Editing a minibinder against bacterial dihydrofolate reductase

Target, dihydrofolate reductase: MIILVAAVAKNNVIGKENDLPWYLPEDLKRFKRLTTGKTVLMGRKTYDSIIRRLGKPLPNRKNVVVTRDANFKAPEGVEIYHSLDAALAKYGNEHLFVIGGGEIYRQTIDRADKLEITHVDQQIDGDAFFPEIDEKKWKKTEEEPHEGYTFVTYERN

Starting binder: VSRRRRLRRRRLARIAIYLFRLYLYYKKNGQEAKEDAAAQAVQYYMKGIKDDPEYVEALKEMKKAYKKESGNEDDEDDFYDFLLLLL

Co-folded model of the target and the binder:
Amino acid sequence: MIILVAAVAKNNVIGKENDLPWYLPEDLKRFKRLTTGKTVLMGRKTYDSIIRRLGKPLPNRKNVVVTRDANFKAPEGVEIYHSLDAALAKYGNEHLFVIGGGEIYRQTIDRADKLEITHVDQQIDGDAFFPEIDEKKWKKTEEEPHEGYTFVTYERN
Amino acid sequence: VSRRRRLRRRRLARIAIYLFRLYLYYKKNGQEAKEDAAAQAVQYYMKGIKDDPEYVEALKEMKKAYKKESGNEDDEDDFYDFLLLLL
Repeated sequence: MIILVAAVAKNNVIGKENDLPWYLPEDLKRFKRLTTGKTVLMGRKTYDSIIRRLGKPLPNRKNVVVTRDANFKAPEGVEIYHSLDAALAKYGNEHLFVIGGGEIYRQTIDRADKLEITHVDQQIDGDAFFPEIDEKKWKKTEEEPHEGYTFVTYERN
Repeated sequence: VSRRRRLRRRRLARIAIYLFRLYLYYKKNGQEAKEDAAAQAVQYYMKGIKDDPEYVEALKEMKKAYKKESGNEDDEDDFYDFLLLLL
């Protein structure tokens, strides 16, 4: 099962200059609940952002990084793939959580079984975007409103 | 990096560490509004030094404070998992 997890502004922004543009503590708690003990898949830029914030890969999760950079190095326990298809073939039958960035979301959304989206009620300047969620392909199955954002689960029609 | 800029960044790091200790105190005592305010203040000061060695130094001090408060000195992943909620 392939699941995309993202926080998305009204204008589809998910990031700015490899940084998170907002502080949403309940979204961070939800992210931890969804992904702890699971496999997370990300691009190089998302991985680098996590390292800048924490100094380490995400703890208590299998970290899988997809990058075309043959010289990319990561600590022991982080798995590196130079092909998205190879990573999905290995982990796509598990609960695989795709956590960004924009290029990885674009390449995976058509293969995903579920979207776990936080819709942030703001327009934010940014340079990374989430792909359009086609409501003909995706139906809302759960909504949890909060002040200034809503957690929405999408499943395929 | 000038000596004056480095001293300023060290001061920002010390403020962030102090605010992190307040965050832990408010969290332990269930004071959610103060906890959230302290968390945001920690983020503000840590963002101000994110490209500097002082960031790593502050993380080390925050880890020490976290382990002392939690009593969980042997689980390094526990601290970083906790940081995910803050940073």

All structures and binding outcomes here were computed, not measured.

1. In the Tyr55Asp, Asp81Glu mutant, predicted recognition of the target was poorer than in the starting design. Binder Tyr55, in helix 3, had rested against target Arg53 and hydrogen-bonded to its backbone. Binder Asp81, in helix 4, had touched target Lys32 and Pro59, hydrogen-bonded to Asn60 and formed a salt bridge with Arg61. The mutant could not be placed reliably, so its contacts were unknown.

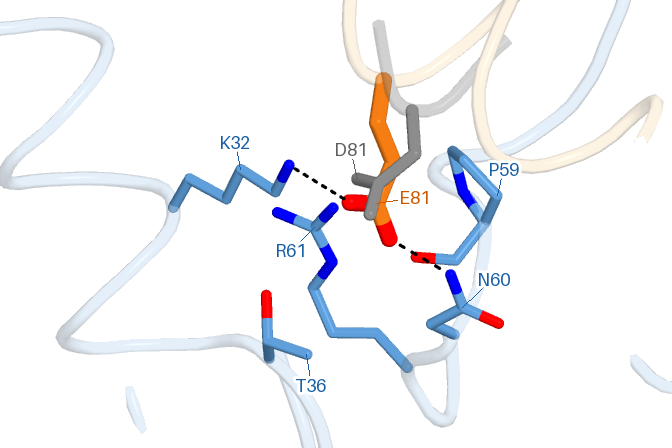
Asp81Glu near target Lys32, Asn60 and Arg61, with the old side chain gray, the new one orange and target residues blue. Dashes in these pictures mark polar contacts in a single prediction; the text follows the consensus of the predictions, so the two can differ.

2. The Tyr55Gln, Asp81Glu mutant's affinity was estimated to be lower than that of the starting design, still the best so far. Again no dependable pose emerged. A neutral residue at binder position 55 did not rescue the pair, suggesting that the missing ring, the longer acid at 81, or both were responsible.

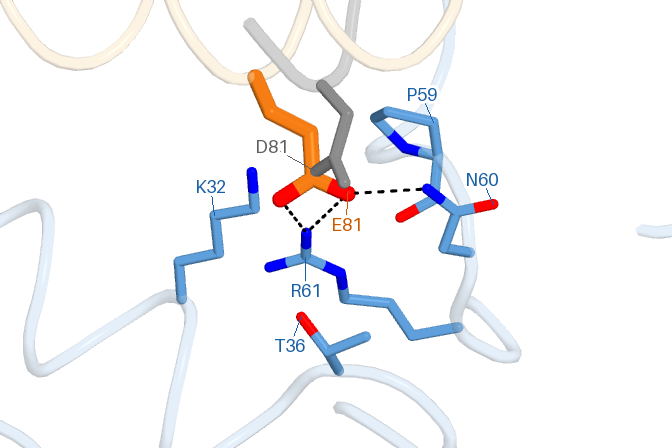
Asp81Glu beside target Pro59, Asn60 and Arg61.

3. Under Tyr80Phe and Asp81Lys, the predicted interface became weaker, and the pose was uncertain. Binder Tyr80, in helix 4, had lain against target Lys56 and Pro59. Phenylalanine removed only its hydroxyl, whereas lysine reversed the charge facing target Lys32 and Arg61, making repulsion a plausible cause.

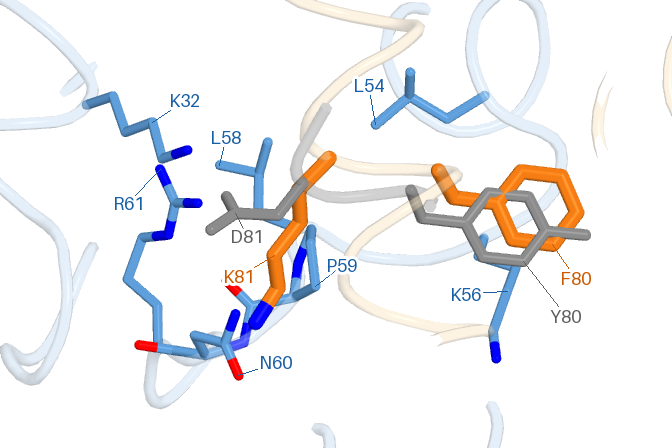
Tyr80Phe and Asp81Lys laid onto the earlier pose, near target Lys32, Lys56, Pro59 and Arg61.

4. Gln40Lys with Lys50Ile was predicted to enhance affinity over the starting design. Binder position 40, in helix 2, lost its contact with target Tyr23. Loop position 50 traded a salt bridge with target Asp19 for packing against Arg52, which also paired with binder Asp51. Removing a positive charge near that arginine may have helped. Both edits were carried forward.

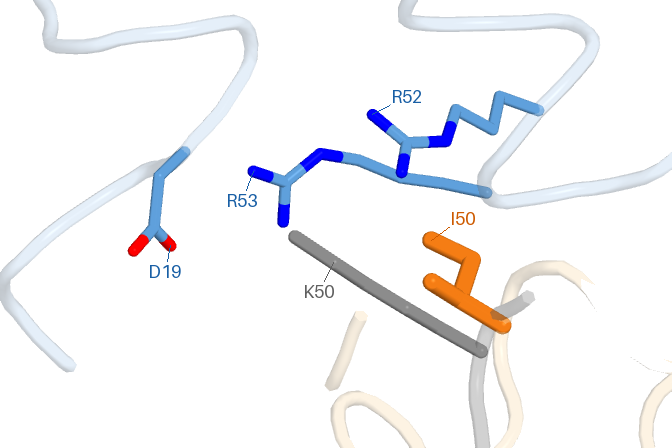
Lys50Ile with target Asp19, Arg52 and Arg53.

5. The edits Ile50Tyr, Tyr80Glu and Asp81Tyr brought a steep decline in predicted binding from the best design so far. No trustworthy pose was found. The binder had given up the isoleucine on target Arg52, the ring on Lys56 and Pro59, and the acid paired with Arg61, any of which could have mattered.

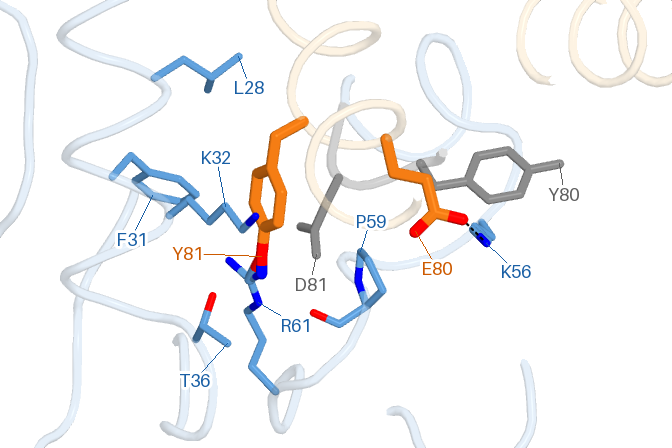
Tyr80Glu and Asp81Tyr near target Lys32, Lys56, Pro59 and Arg61.

6. In the Asp36Phe, Lys47Arg mutant, predicted recognition improved over the best design so far. Both edits lay in helix 2. Binder Asp36 had only grazed target Tyr23, whereas phenylalanine packed against it, plausibly because an aromatic ring offers a broad nonpolar face. Binder Arg47 preserved the lysine's salt bridge with target Asp19. Both edits were kept.

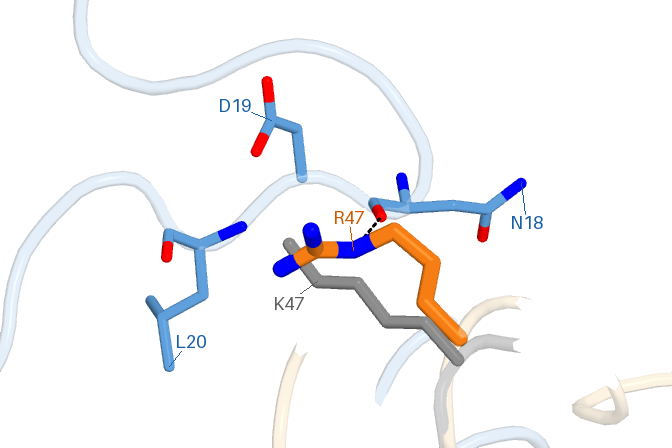
Lys47Arg beside target Asn18, Asp19 and Leu20.

7. The Ala39Gly, Leu59Arg, Leu87Ile mutant's affinity was estimated to be higher than that of the best design so far. In helix 3, binder Leu59 had scarcely reached the target, but arginine packed on target Leu54 and hydrogen-bonded to the backbone of Arg53. The binder's terminal Ile87 also settled against that arginine. In helix 2, Gly39 largely withdrew from target Tyr23, perhaps making room for binder Lys40 and Gln43, which now met it, while binder Phe36 reached target Pro25. All three edits were retained.

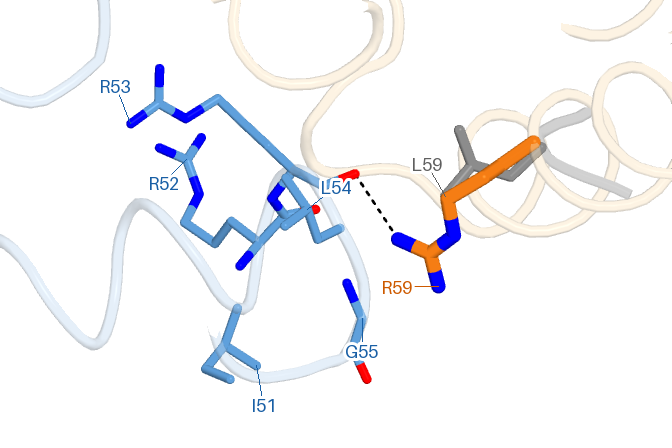
Leu59Arg alongside target Arg52, Arg53 and Leu54.

8. Under Phe36Leu and Asp77Val, the modelled interface became weaker than in the best design so far. Binder Leu36 still touched target Tyr23 and Pro25, though without a ring. In helix 4, Val77 replaced the aspartate's hydrogen bond to target Asn60 with packing on Pro59. Nonpolar contact apparently did not make up for what was removed.

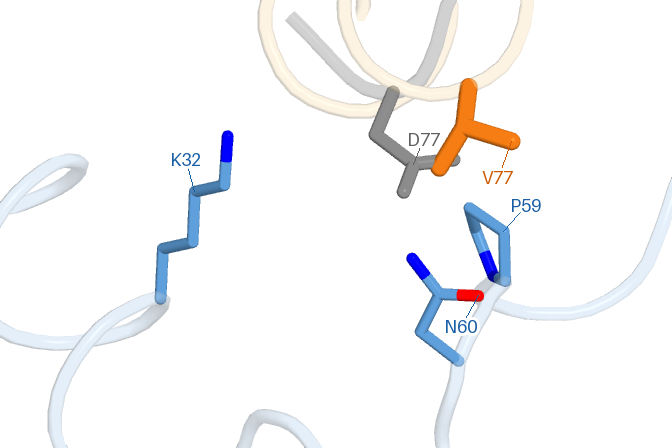
Asp77Val near target Lys32, Pro59 and Asn60.

9. Phe36Asp with Tyr80Glu was predicted to reduce affinity sharply relative to the best design so far. Binder Asp36 left target Pro25 and only brushed Tyr23. Binder Glu80 gained a salt bridge with target Lys56 but lost the tyrosine's contact with Leu54. The salt bridges from binder Arg47 to target Asp19 and binder Asp81 to target Arg61 also disappeared. A new charge pair seemed a poor exchange for the aromatic rings.

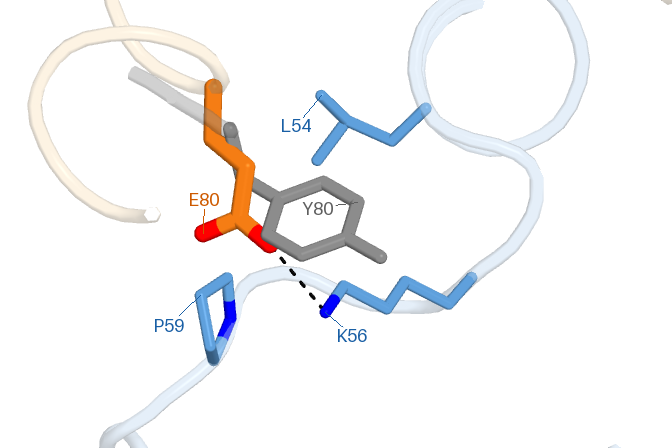
Tyr80Glu with target Leu54, Lys56 and Pro59.

10. The edits Gly39Met, Lys40Trp and Ile87Trp produced a large decline in predicted binding from the best design so far. Binder Met39 packed on target Tyr23, but Trp40 left it and merely skimmed Pro21. Binder Trp87 stayed on target Arg53. Binder Gln43 lost target Tyr23 and binder Phe36 lost target Pro25, suggesting that the added bulk disturbed the seating of helix 2.

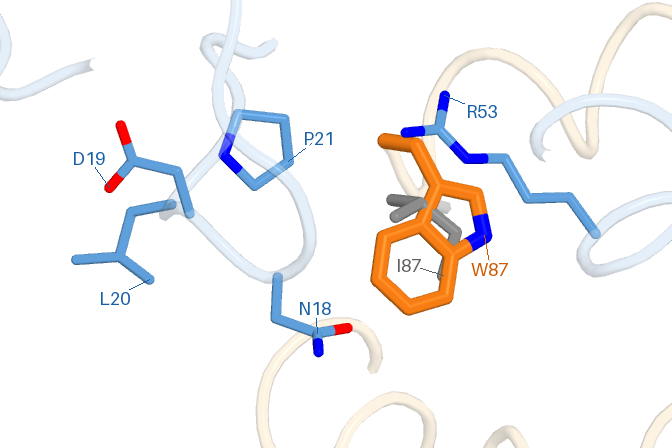
Ile87Trp near target Asp19, Leu20, Pro21 and Arg53.

11. In the Tyr66Leu, Asp77Glu, Leu84Ile mutant, predicted recognition was poorer than in the best design so far. Binder position 66, in helix 3, had no lasting target contact either way. Binder Glu77 kept the hydrogen bond to target Asn60 and added a salt bridge with Lys32. In helix 4, Ile84 still packed on target Leu28, Leu54 and Leu58 but lost a backbone hydrogen bond to Arg53. Isoleucine branches close to the backbone and may have suited this helical position less well.

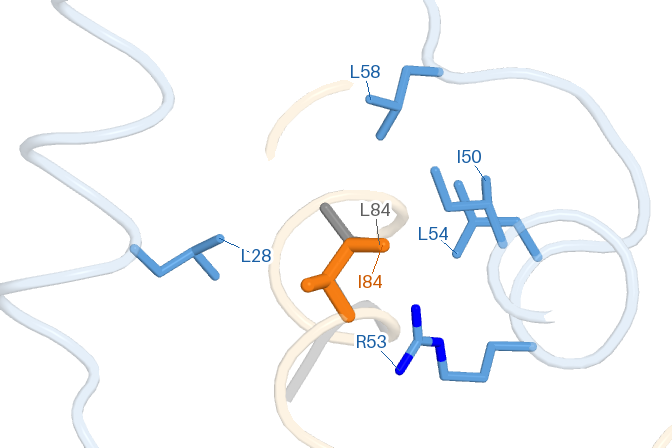
Leu84Ile among target Leu28, Arg53, Leu54 and Leu58.

12. The Gln31Asp, Leu84Met mutant's affinity was estimated to be higher than that of the best design so far. Binder loop position 31 stayed clear of the target. Binder Met84 kept target Leu54 and Leu58, gave up Leu28 and the hydrogen bond to Arg53, and reached Phe31 and Arg61. Its flexible, unbranched chain probably fitted this largely hydrophobic patch better, although it was not tested alone. Both edits were carried forward.

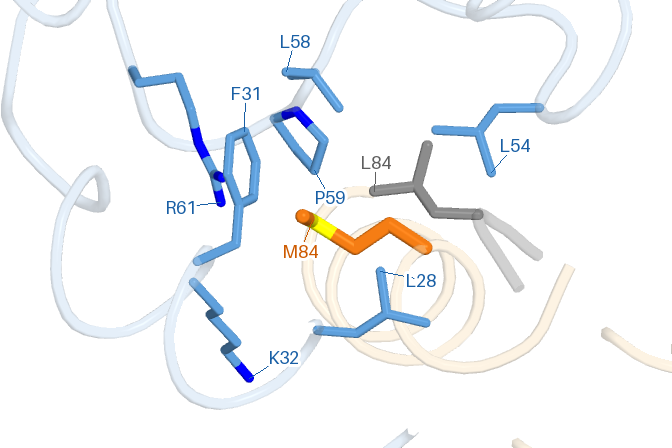
Leu84Met among target Phe31, Leu54, Leu58 and Arg61.

13. Under Leu85Asp and Ile87Gln, the predicted interface became much weaker than in the best design so far. Binder Leu85, in helix 4, had packed on target Leu28, Lys29 and Lys32. The pose shifted, and aspartate instead met target Tyr23, Leu28 and the backbone of Leu24. Binder Gln87 lay on target Arg53, which isoleucine had by now only grazed. Placing a charge against target Leu28 was probably costly.

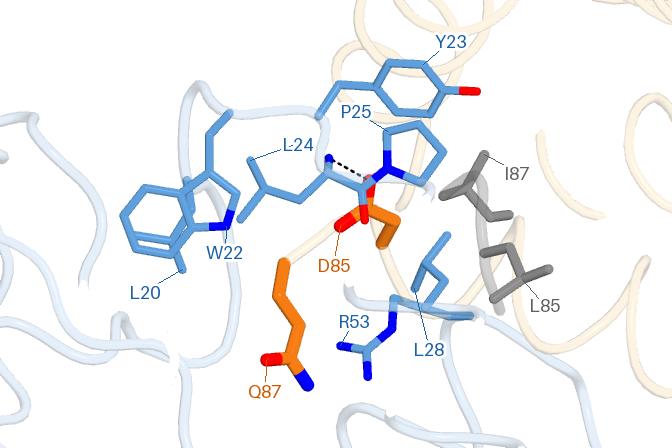
Leu85Asp and Ile87Gln near target Tyr23, Leu28 and Arg53, with the old binder laid onto the new pose.

14. Glu76Leu, Leu83Phe and Leu85Met, all in helix 4, were predicted to reduce affinity greatly compared with the best design so far. The pose moved again. Binder position 76 lost its faint contact with target Lys56, and Phe83 hardly reached target Leu54, where leucine had packed. Binder Met85 kept target Leu28 but exchanged Lys29 and Lys32 for Tyr23 and Pro25. Shape seemed to matter here as well as hydrophobicity.

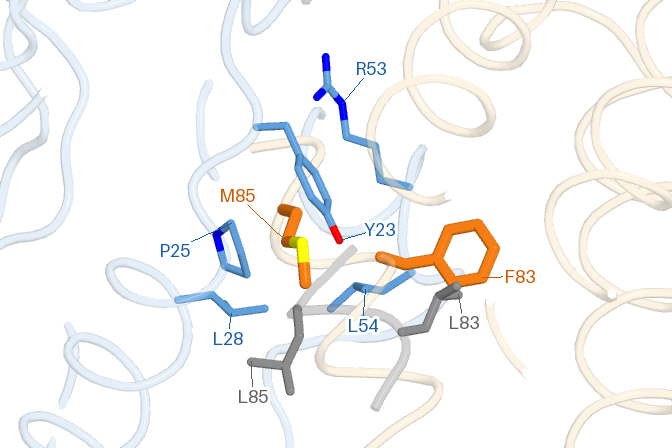
Leu83Phe and Leu85Met near target Tyr23, Leu28 and Leu54, with the old binder laid onto the new pose.

15. The edits Asp77Ser and Leu86Met led to a decline in predicted binding from the best design so far. There, binder Asp77 had paired with target Lys56 and touched Pro59, whereas serine hydrogen-bonded to Lys32 instead. In helix 4, binder Met86 lost the leucine's packing on target Tyr23. Either loss could have contributed.

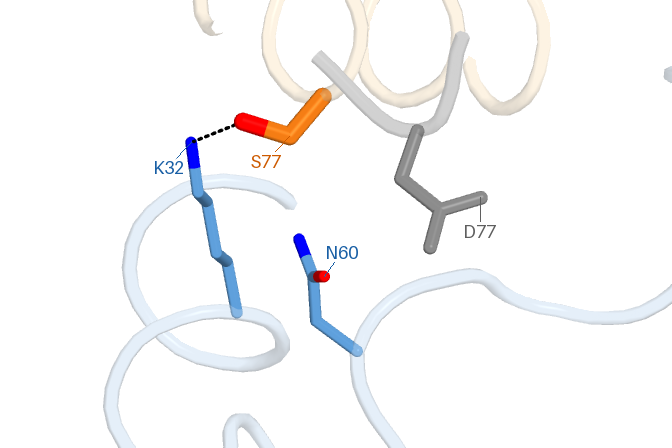
Asp77Ser near target Lys32 and Asn60, with the old binder laid onto the new pose.

16. In the Leu86Ile, Ile87Asn mutant, predicted recognition was poorer than in the best design so far. Binder Ile86 made only glancing contact with target Tyr23, while Asn87 packed on target Arg53. As with methionine, replacing binder Leu86 loosened the contact with Tyr23, which may explain the result.

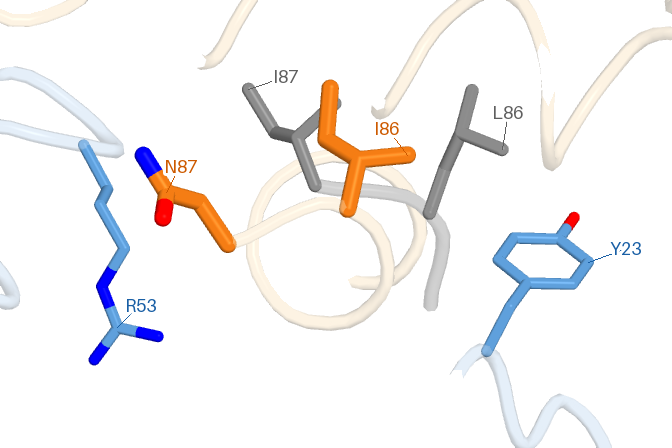
Leu86Ile and Ile87Asn near target Tyr23 and Arg53, with the old binder laid onto the new pose.

The best design overall was mutant 12, predicted to bind far better than the start. It carried Gln31Asp, Asp36Phe, Ala39Gly, Gln40Lys, Lys47Arg, Lys50Ile, Leu59Arg, Leu84Met and Leu87Ile.

Final binder: VSRRRRLRRRRLARIAIYLFRLYLYYKKNGDEAKEFAAGKAVQYYMRGIIDDPEYVEARKEMKKAYKKESGNEDDEDDFYDFLMLLI

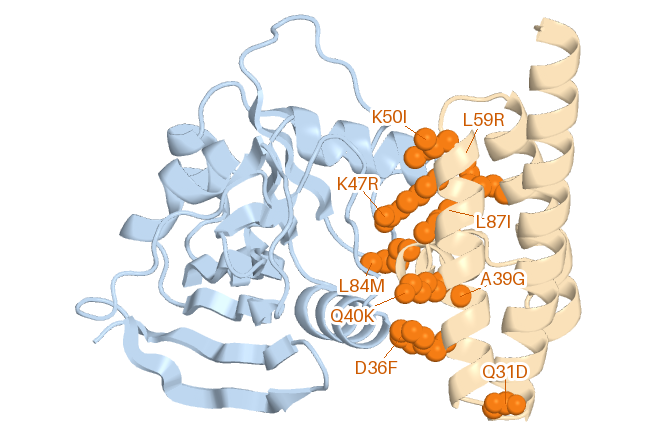
The final complex, with the target pale blue, the binder pale orange and side chains that differ from the start as orange spheres.

Because edits always came in groups, single-position preferences remained inferences. The predictions favored a nonpolar end to binder helix 4, with Leu83 on target Leu54, Met84 against Phe31, Leu54 and Leu58, Leu85 on Leu28, and Leu86 on Tyr23. Beside these, they favored the binder's acidic Asp77 and Asp81 facing target Lys56, Lys32 and Arg61, with a ring at binder position 80.

On helix 2, they favored aromatic Phe36 against target Tyr23 and Pro25, a small residue at 39, and positive Arg47 facing target Asp19. Along target Arg52 to Leu54, they favored binder Ile50 for packing, Asp51 for a salt bridge, and Tyr55 and Arg59 for hydrogen bonds to the target backbone. They disfavored mutants that replaced binder Asp77 or Asp81, removed the rings at 36, 55 or 80, added bulk at 39 and 40, or altered the leucines at 83, 85 and 86.